# Shaping a minibinder's interface with a DUF2922 protein

The target is a DUF2922 domain-containing protein from Lactobacillales, possibly a single domain of it: MLKIKYENGGGTESIEYKSAADFLANQRLEVPDLEDYYKIVDVTLDGKPVELKDKTIIGLYKKFDNEDD

The starting design is a 93-residue minibinder: DLNSSAYSAEEMERIMRELIERLKRGDREALREIIAFLPEMYAQATKRDMEVFVRLLEEARKTLVARGFSEEEIRAFARAFRQAFRAAYDRLQ

A model of the two together, with the target as the first chain:
Amino acid sequence: MLKIKYENGGGTESIEYKSAADFLANQRLEVPDLEDYYKIVDVTLDGKPVELKDKTIIGLYKKFDNEDD
Amino acid sequence: DLNSSAYSAEEMERIMRELIERLKRGDREALREIIAFLPEMYAQATKRDMEVFVRLLEEARKTLVARGFSEEEIRAFARAFRQAFRAAYDRLQ
Repeated sequence: MLKIKYENGGGTESIEYKSAADFLANQRLEVPDLEDYYKIVDVTLDGKPVELKDKTIIGLYKKFDNEDD
Repeated sequence: DLNSSAYSAEEMERIMRELIERLKRGDREALREIIAFLPEMYAQATKRDMEVFVRLLEEARKTLVARGFSEEEIRAFARAFRQAFRAAYDRLQ
């Protein structure tokens, strides 16, 4: 369970995905749920903090995309 | 100067801001020009430029909504913005 808390300019929102793979698949859609530039407040994968060099949706995407190999 | 064909980031910001002002005045053709300009705007963007451009292009998105552009038109803008942003992000990593 990937849980993401993010800022979208209007406030802090939360969204969940069953896995990192489901998040990657969503972000590859023509109209993904999240914009690349949204700032990440907090993110956990299966209850464990995910450390990010770049605390943005695109930073999270690239982290998981690289690990998918 | 060796930079004979490229706009500076400041000039690109100015050009995009003028296009957004045209949108605010009801010039619907400005949307097509914004979409066409996005790849050039991002082609040589630095990391700092990326943050500035995001704020400017979110203003454009809000303007499209306020001026009653269709969902299809707004999605076309969003797709173009995302593609240009992602290409620039990858180049800068």

The site centers on an acidic target loop carrying Glu30, Pro32, Asp36 and Tyr37. Beside it lie the target's Asp54, in another loop, and its helical residues Gln27, Ile58 and Lys62. The binder meets this surface with helices 3 and 4.

All structures here are modeled, and every verdict on binding is a prediction drawn from the modeled interface rather than a measurement. Each mutant is made from, and compared with, the parent, the best design up to that point. Residues belong to the binder unless identified as the target's.

## Glu58Leu/Arg61Tyr

Applied to the starting design, Glu58Leu/Arg61Tyr is predicted to disfavor binding. On helix 3, Glu58 lies against target Tyr37 and hydrogen-bonds to it, while Arg61 only grazes that residue. The mutant cannot be placed reliably, so its contacts are unknown. Leucine has no hydrogen-bonding side chain, a plausible cost, though the tyrosine may also contribute.

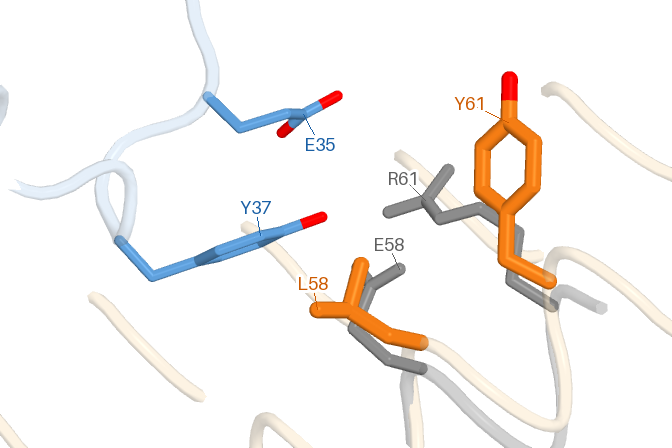
Glu58Leu/Arg61Tyr near target Glu35 and Tyr37, with old side chains in gray, new ones in orange and target residues in blue. Throughout, dashed lines are the polar contacts of just the one model drawn; the text counts only contacts that most of the models share.

## Arg82Tyr/Phe85Leu

Introduce Arg82Tyr/Phe85Leu and the result is a steep decline in predicted binding. Both positions are on helix 4. Arg82 hydrogen-bonds to the backbone of target Glu30 and rests on Pro32, while Phe85 covers target Asp36, Tyr37 and Ile58. No dependable pose emerges. Removing a positive charge beside an acidic loop could be responsible, as could shrinking a central hydrophobic side chain.

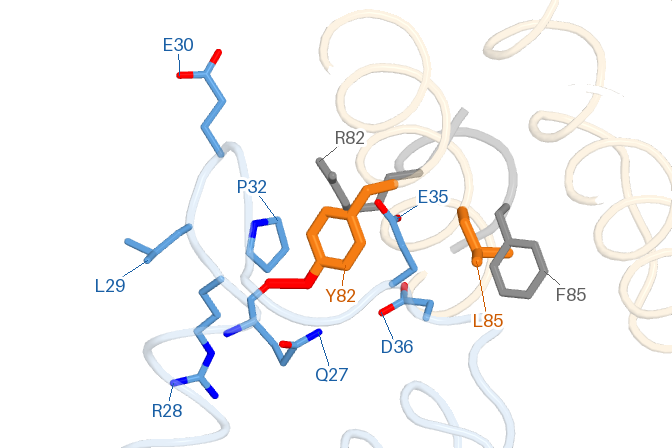
Arg82Tyr/Phe85Leu beside target residues including Glu30, Pro32 and Asp36.

## Phe81Arg/Arg86Ala

With Phe81Arg/Arg86Ala in place, the target is predicted to be engaged less well than by the parent. On helix 4, Phe81 touches target Tyr37, and Arg86 forms a salt bridge with target Asp36 and a hydrogen bond to the Gln27 backbone. The mutant's position is uncertain. Alanine can supply neither polar interaction, which may explain the decline, although the new charge at 81 cannot be excluded.

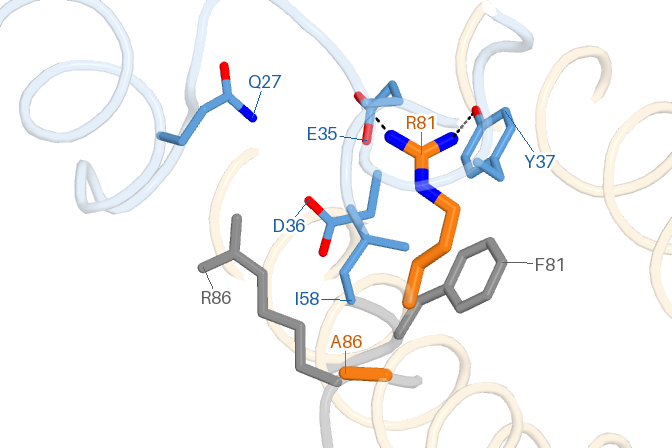
Phe81Arg/Arg86Ala with target Gln27, Glu35, Asp36, Tyr37 and Ile58.

## Met12Lys/Arg82Lys

Applied to the parent, Met12Lys/Arg82Lys favors binding in the model. Position 12, on helix 1, makes no lasting target contact with either side chain. Lys82 keeps the hydrogen bond to the backbone of target Glu30 and also reaches that of Leu29. Its compact ammonium group may fit among the loop's carbonyl oxygens better than arginine's flat guanidinium, though the mutations are not tested separately. This mutant becomes the parent.

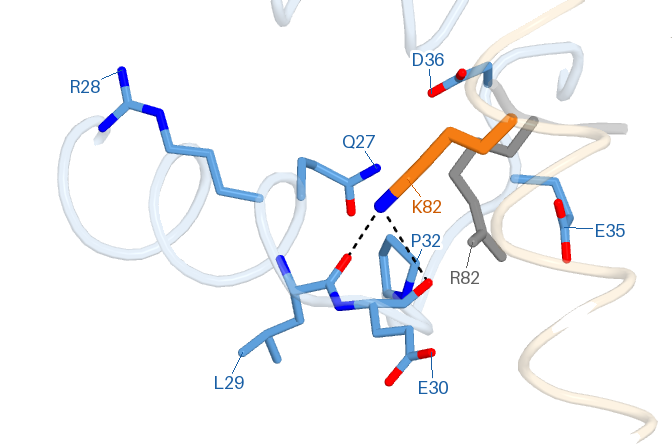
Arg82Lys at the target stretch from Gln27 to Glu30, with Pro32, Glu35 and Asp36.

## Val54Ser/Asp90Glu

Introducing Val54Ser/Asp90Glu brings a decline in predicted binding. Val54, on helix 3, sits against target Tyr37, and Asp90, on helix 4, forms a salt bridge with target Lys62. The model finds no trustworthy arrangement for the mutant. Glutamate keeps the charge but adds a methylene, so the salt bridge may be sensitive to reach. The serine's share is unresolved.

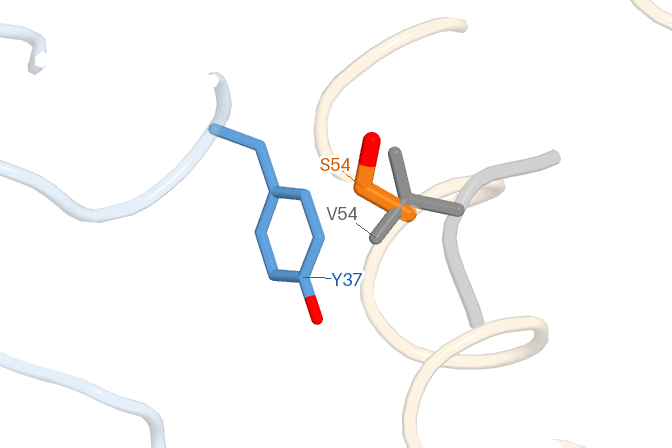
Val54Ser beside target Tyr37.

## Pro39Val/Lys62Gln

With Pro39Val/Lys62Gln in place, the target is predicted to be engaged about as well as by the parent. Neither position 39 on helix 2 nor position 62 on helix 3 touches the target consistently, before or after. That fits the neutral result, and the parent is retained.

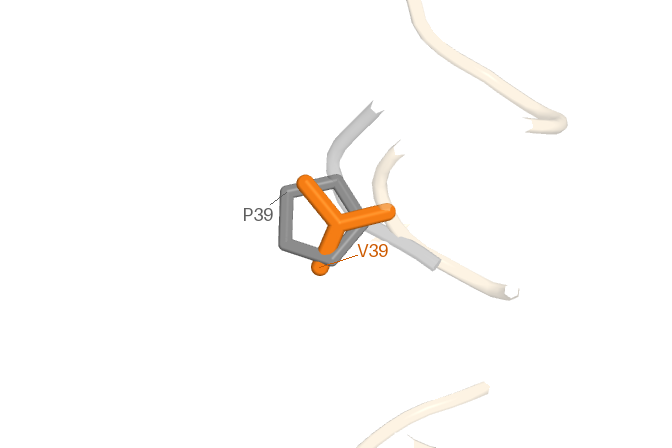
Pro39Val, with no target residue near enough to be shown.

## Val54Arg/Arg86Lys

Applied to the parent, Val54Arg/Arg86Lys strongly disfavors predicted binding, and the mutant has no well-defined pose. A long, charged side chain replaces the valine next to target Tyr37 and may crowd it. At 86, lysine preserves the charge but may be unable to span target Asp36 and the Gln27 backbone as arginine does.

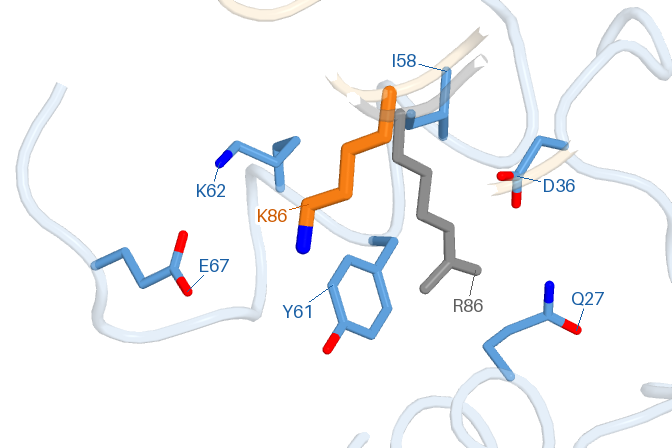
Arg86Lys among target residues including Gln27, Asp36, Ile58 and Tyr61.

## Arg75Ile/Arg79Met

Introduce Arg75Ile/Arg79Met and there is essentially no shift in predicted binding. On helix 4, Arg75 lies against target Glu30 and Val31, and Arg79 forms a salt bridge with Glu30. In the mutant, Ile75 keeps the Val31 contact and Met79 still rests on Glu30. The salt bridge thus appears dispensable, perhaps because nonpolar packing compensates. The parent stays.

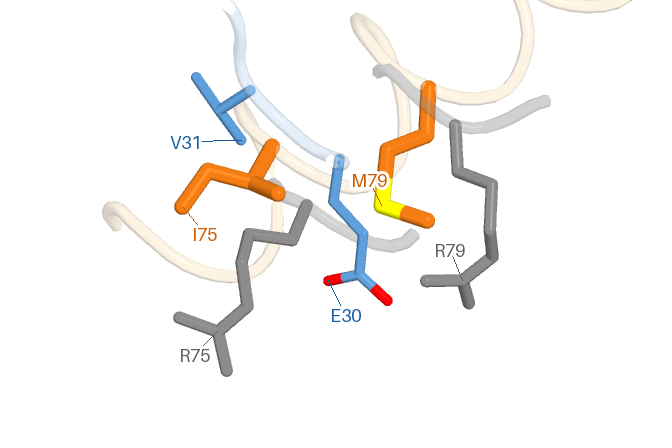
Arg75Ile/Arg79Met facing target Glu30 and Val31.

## Ala78Phe/Tyr89Trp

With Ala78Phe/Tyr89Trp in place, the target is predicted to be engaged far less well than by the parent. On helix 4, Ala78 has no persistent target contact, whereas Tyr89 hydrogen-bonds to target Asp54 and lies against target Ile58 and Lys62. The mutant cannot be positioned with confidence. Tryptophan is bulkier and lacks the hydroxyl, and a rigid, nonpolar ring at 78 may also be a poor match for the acidic loop.

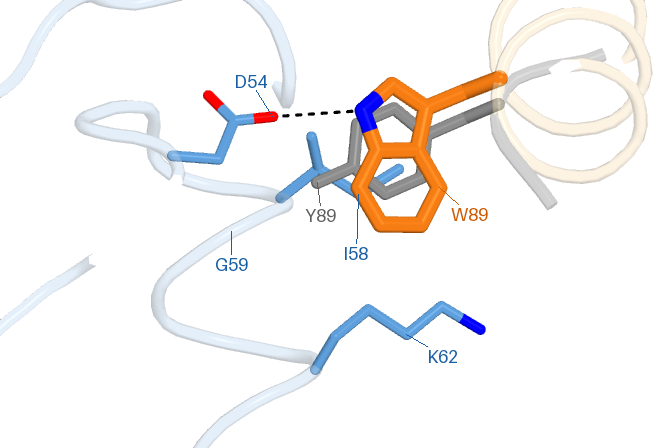
Tyr89Trp beside target Asp54, Ile58, Gly59 and Lys62.

## Tyr7Leu/Phe81Ala

Applied to the parent, Tyr7Leu/Phe81Ala is expected to disfavor binding. Tyr7 lies in a loop and makes no stable target contact, while alanine at 81 removes the ring that meets target Tyr37. With no reliable pose, the contacts cannot distinguish lost packing from an indirect effect of the loop mutation.

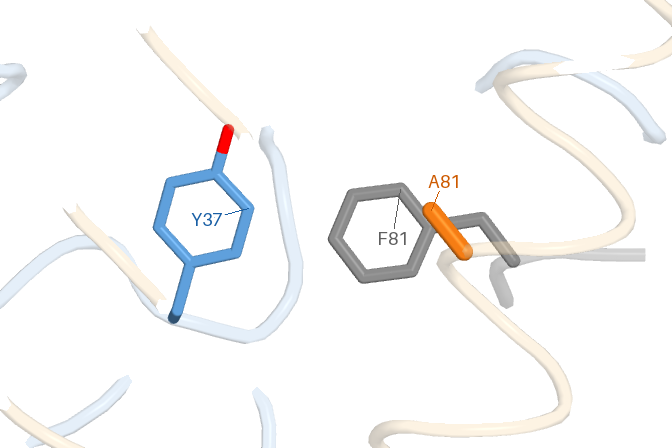
Phe81Ala next to target Tyr37.

## Lys82Asp/Tyr89Val

Introducing Lys82Asp/Tyr89Val produces a large decline in predicted binding and leaves the pose unsettled. Aspartate cannot donate Lys82's hydrogen bonds to the backbone of target Leu29 and Glu30, and it brings negative charge to an acidic loop. Valine lacks both Tyr89's hydroxyl for target Asp54 and its broad face for target Ile58 and Lys62. Either loss could be serious.

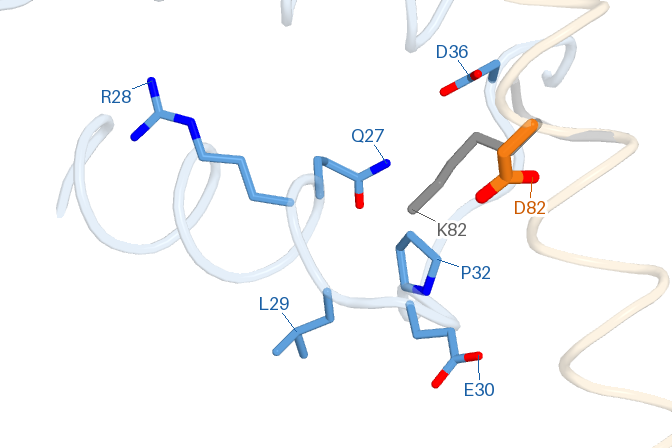
Lys82Asp, laid onto the parent's pose, near target residues including Leu29, Glu30 and Asp36.

## Ala36Arg/Thr46Ser

With Ala36Arg/Thr46Ser in place, the modeled engagement of the target is about equal to the parent's. Position 36 on helix 2 and position 46 in a loop make no sustained contact in either design. Added positive charge away from the interface seems to offer little, and neither mutation is kept.

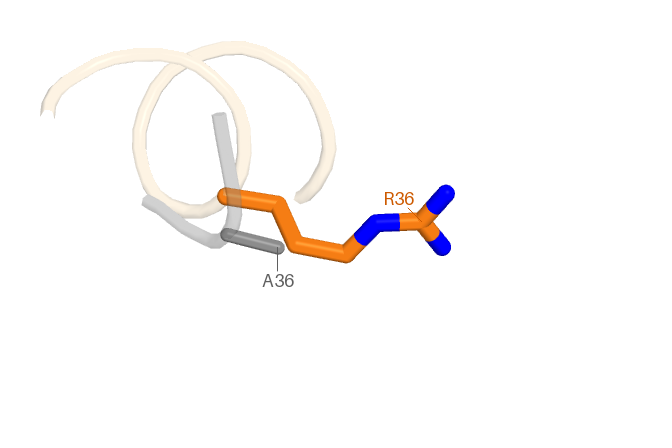
Ala36Arg, with no target residue within drawing range.

## Arg75Leu/Asp90Gln

Applied to the parent, Arg75Leu/Asp90Gln disfavors binding in the prediction, and no convincing pose is found. Leucine replaces the arginine lying on target Glu30 and Val31, while neutral glutamine cannot form Asp90's salt bridge with target Lys62. Since the similar isoleucine was tolerated at 75, the loss of charge at 90 is the likelier cause.

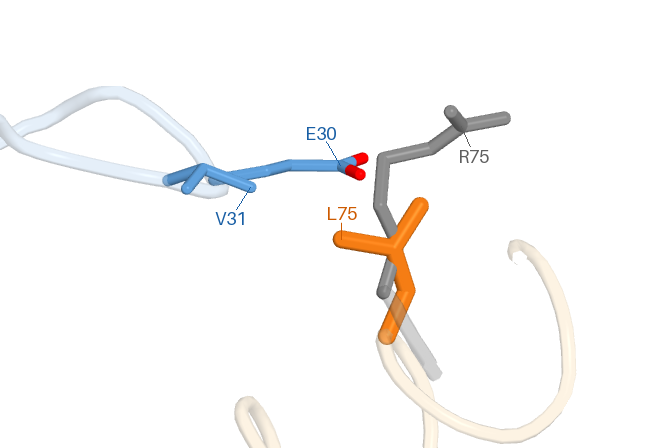
Arg75Leu beside target Glu30 and Val31.

## Val54Ala/Arg75Ala

Introduce Val54Ala/Arg75Ala and predicted binding declines. Ala54 still contacts target Tyr37, but Ala75 only brushes target Glu30 and Val31, where arginine had packed. This suggests that position 75 needs enough length to reach the loop, although the smaller side chain at 54 may share the cost.

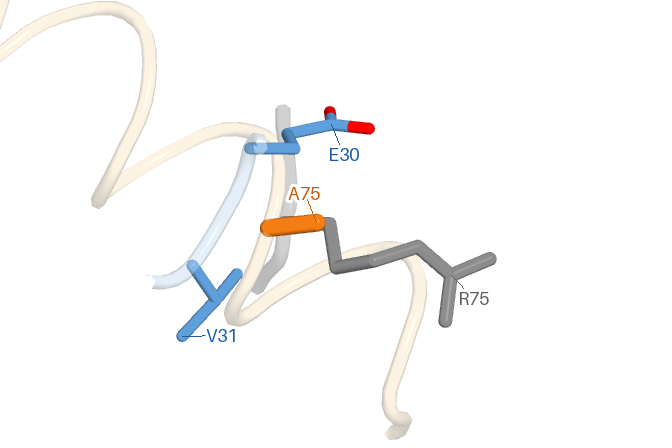
Val54Ala/Arg75Ala at position 75, opposite target Glu30 and Val31.

## Tyr7Glu/Phe81Gln

With Tyr7Glu/Phe81Gln in place, the target is expected to be engaged less well than by the parent. A polar amide replaces the ring against target Tyr37, and the mutant's placement is unreliable. As in Tyr7Leu/Phe81Ala, the change at 81 is confounded with the loss of Tyr7, which might support the binder's own structure.

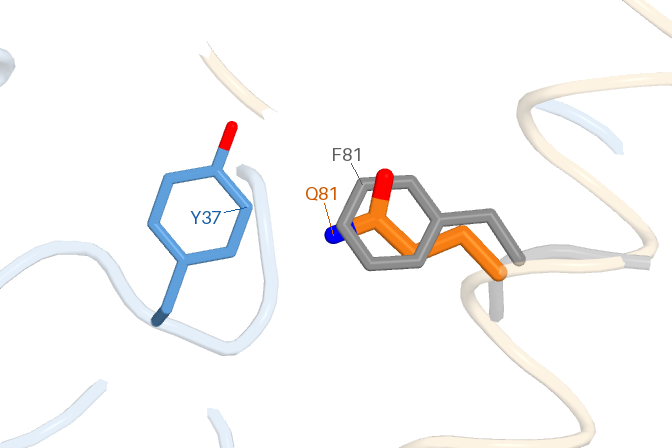
Phe81Gln near target Tyr37.

## Val54Ser/Phe81Ala

Applied to the parent, Val54Ser/Phe81Ala is predicted to favor binding. Ser54 maintains contact with target Tyr37, while Ala81 gives it up. New contacts appear along helix 3: Leu57 meets target Tyr37, Glu58 lies against target Tyr38, and Arg61 hydrogen-bonds to Tyr38. Trimming both side chains may let the target's tyrosines settle closer to this helix.

Each mutation appeared earlier in a mutant that scored below its parent, so either they work together or their earlier partners, Asp90Glu and Tyr7Leu, caused those declines. This mutant becomes the parent.

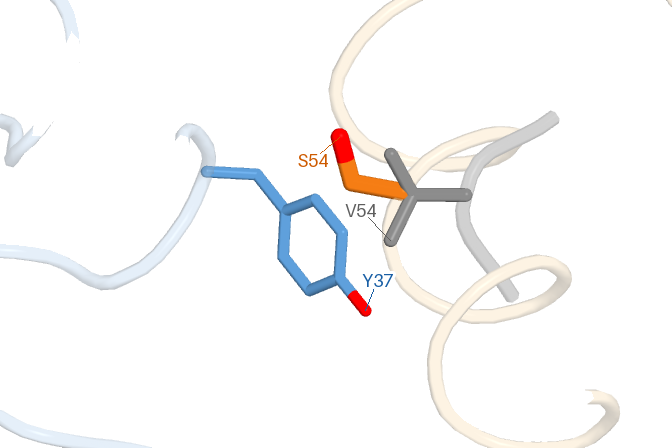
Val54Ser alongside target Tyr37.

## Glu40Ala/Ala78Arg

Introducing Glu40Ala/Ala78Arg yields a large improvement in predicted binding. Position 40, on helix 2, has no regular target contact before or after. In the current parent, Ala78 just skims target Glu30 and Val31. Arg78 extends along target Val31 and Glu35, hydrogen-bonds to the Pro32 backbone and forms a salt bridge with Glu35. The binder's Lys62 also gains a hydrogen bond to the backbone of target Asn8.

Arginine offers the acidic loop flexibility, hydrogen-bond donors and positive charge, all of which the phenylalanine tried here lacks. It probably drives the gain, though removing Glu40's negative charge may help. Both mutations are kept.

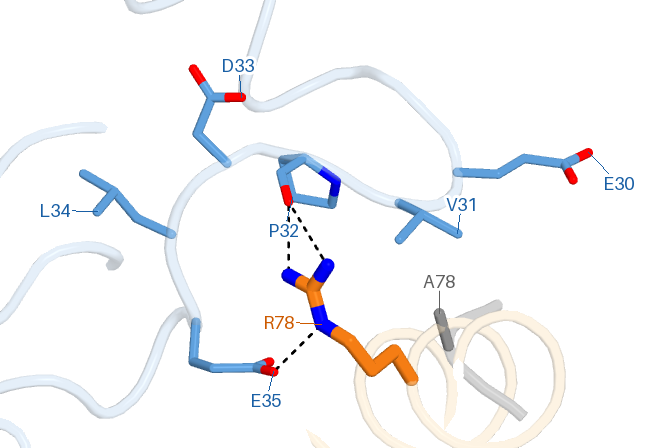
Ala78Arg along the target loop from Glu30 to Glu35.

## The resulting design

The best design overall carries Met12Lys/Glu40Ala/Val54Ser/Ala78Arg/Phe81Ala/Arg82Lys. Its interface is modeled with confidence, and it is predicted to bind far better than the starting design.

Its sequence is: DLNSSAYSAEEKERIMRELIERLKRGDREALREIIAFLPAMYAQATKRDMEVFSRLLEEARKTLVARGFSEEEIRAFRRAAKQAFRAAYDRLQ

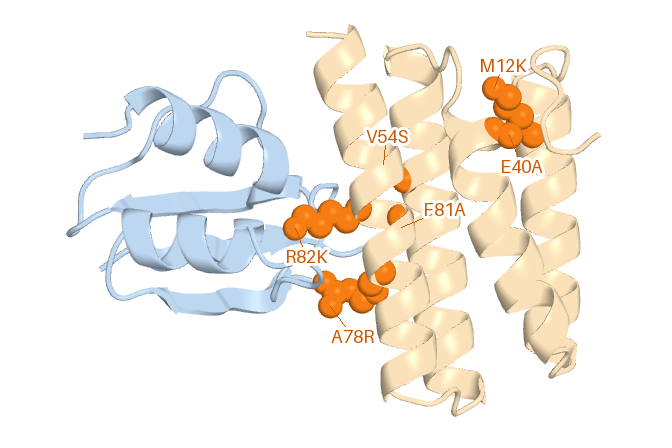
The whole final complex, with the target in pale blue, the binder in pale orange and side chains that differ from the start as orange spheres.

## What the target wants

Since every mutant carries paired changes, these preferences are inferences. The predictions favor positively charged hydrogen-bond donors on helix 4, facing the target's acidic loop. Arg78 pairs with target Glu35 and Arg86 with target Asp36. Lys82 addresses the target backbone, at Gln27 and Leu29 in the final model. Arginine and lysine do not appear freely interchangeable.

Further along helix 4, the models favor retaining Phe85 over target Asp36, Tyr37 and Ile58, Tyr89 with its hydroxyl toward target Asp54, and the short, acidic Asp90 opposite target Lys62. Positions 75 and 79 seem to need packing length more than charge.

Around target Tyr37 and Tyr38, the predictions favor the small Ser54 and Ala81 together, with Leu57 providing nonpolar contact and Glu58 and Arg61 providing hydrogen bonds.

They argue against an acid or aromatic ring at 82, a rigid ring at 78, a long charged residue at 54, and replacement of Arg86, Tyr89 or Asp90. Changes away from the interface can be neutral, but Tyr7 is best left alone, since both mutants that replace it are predicted to bind less well.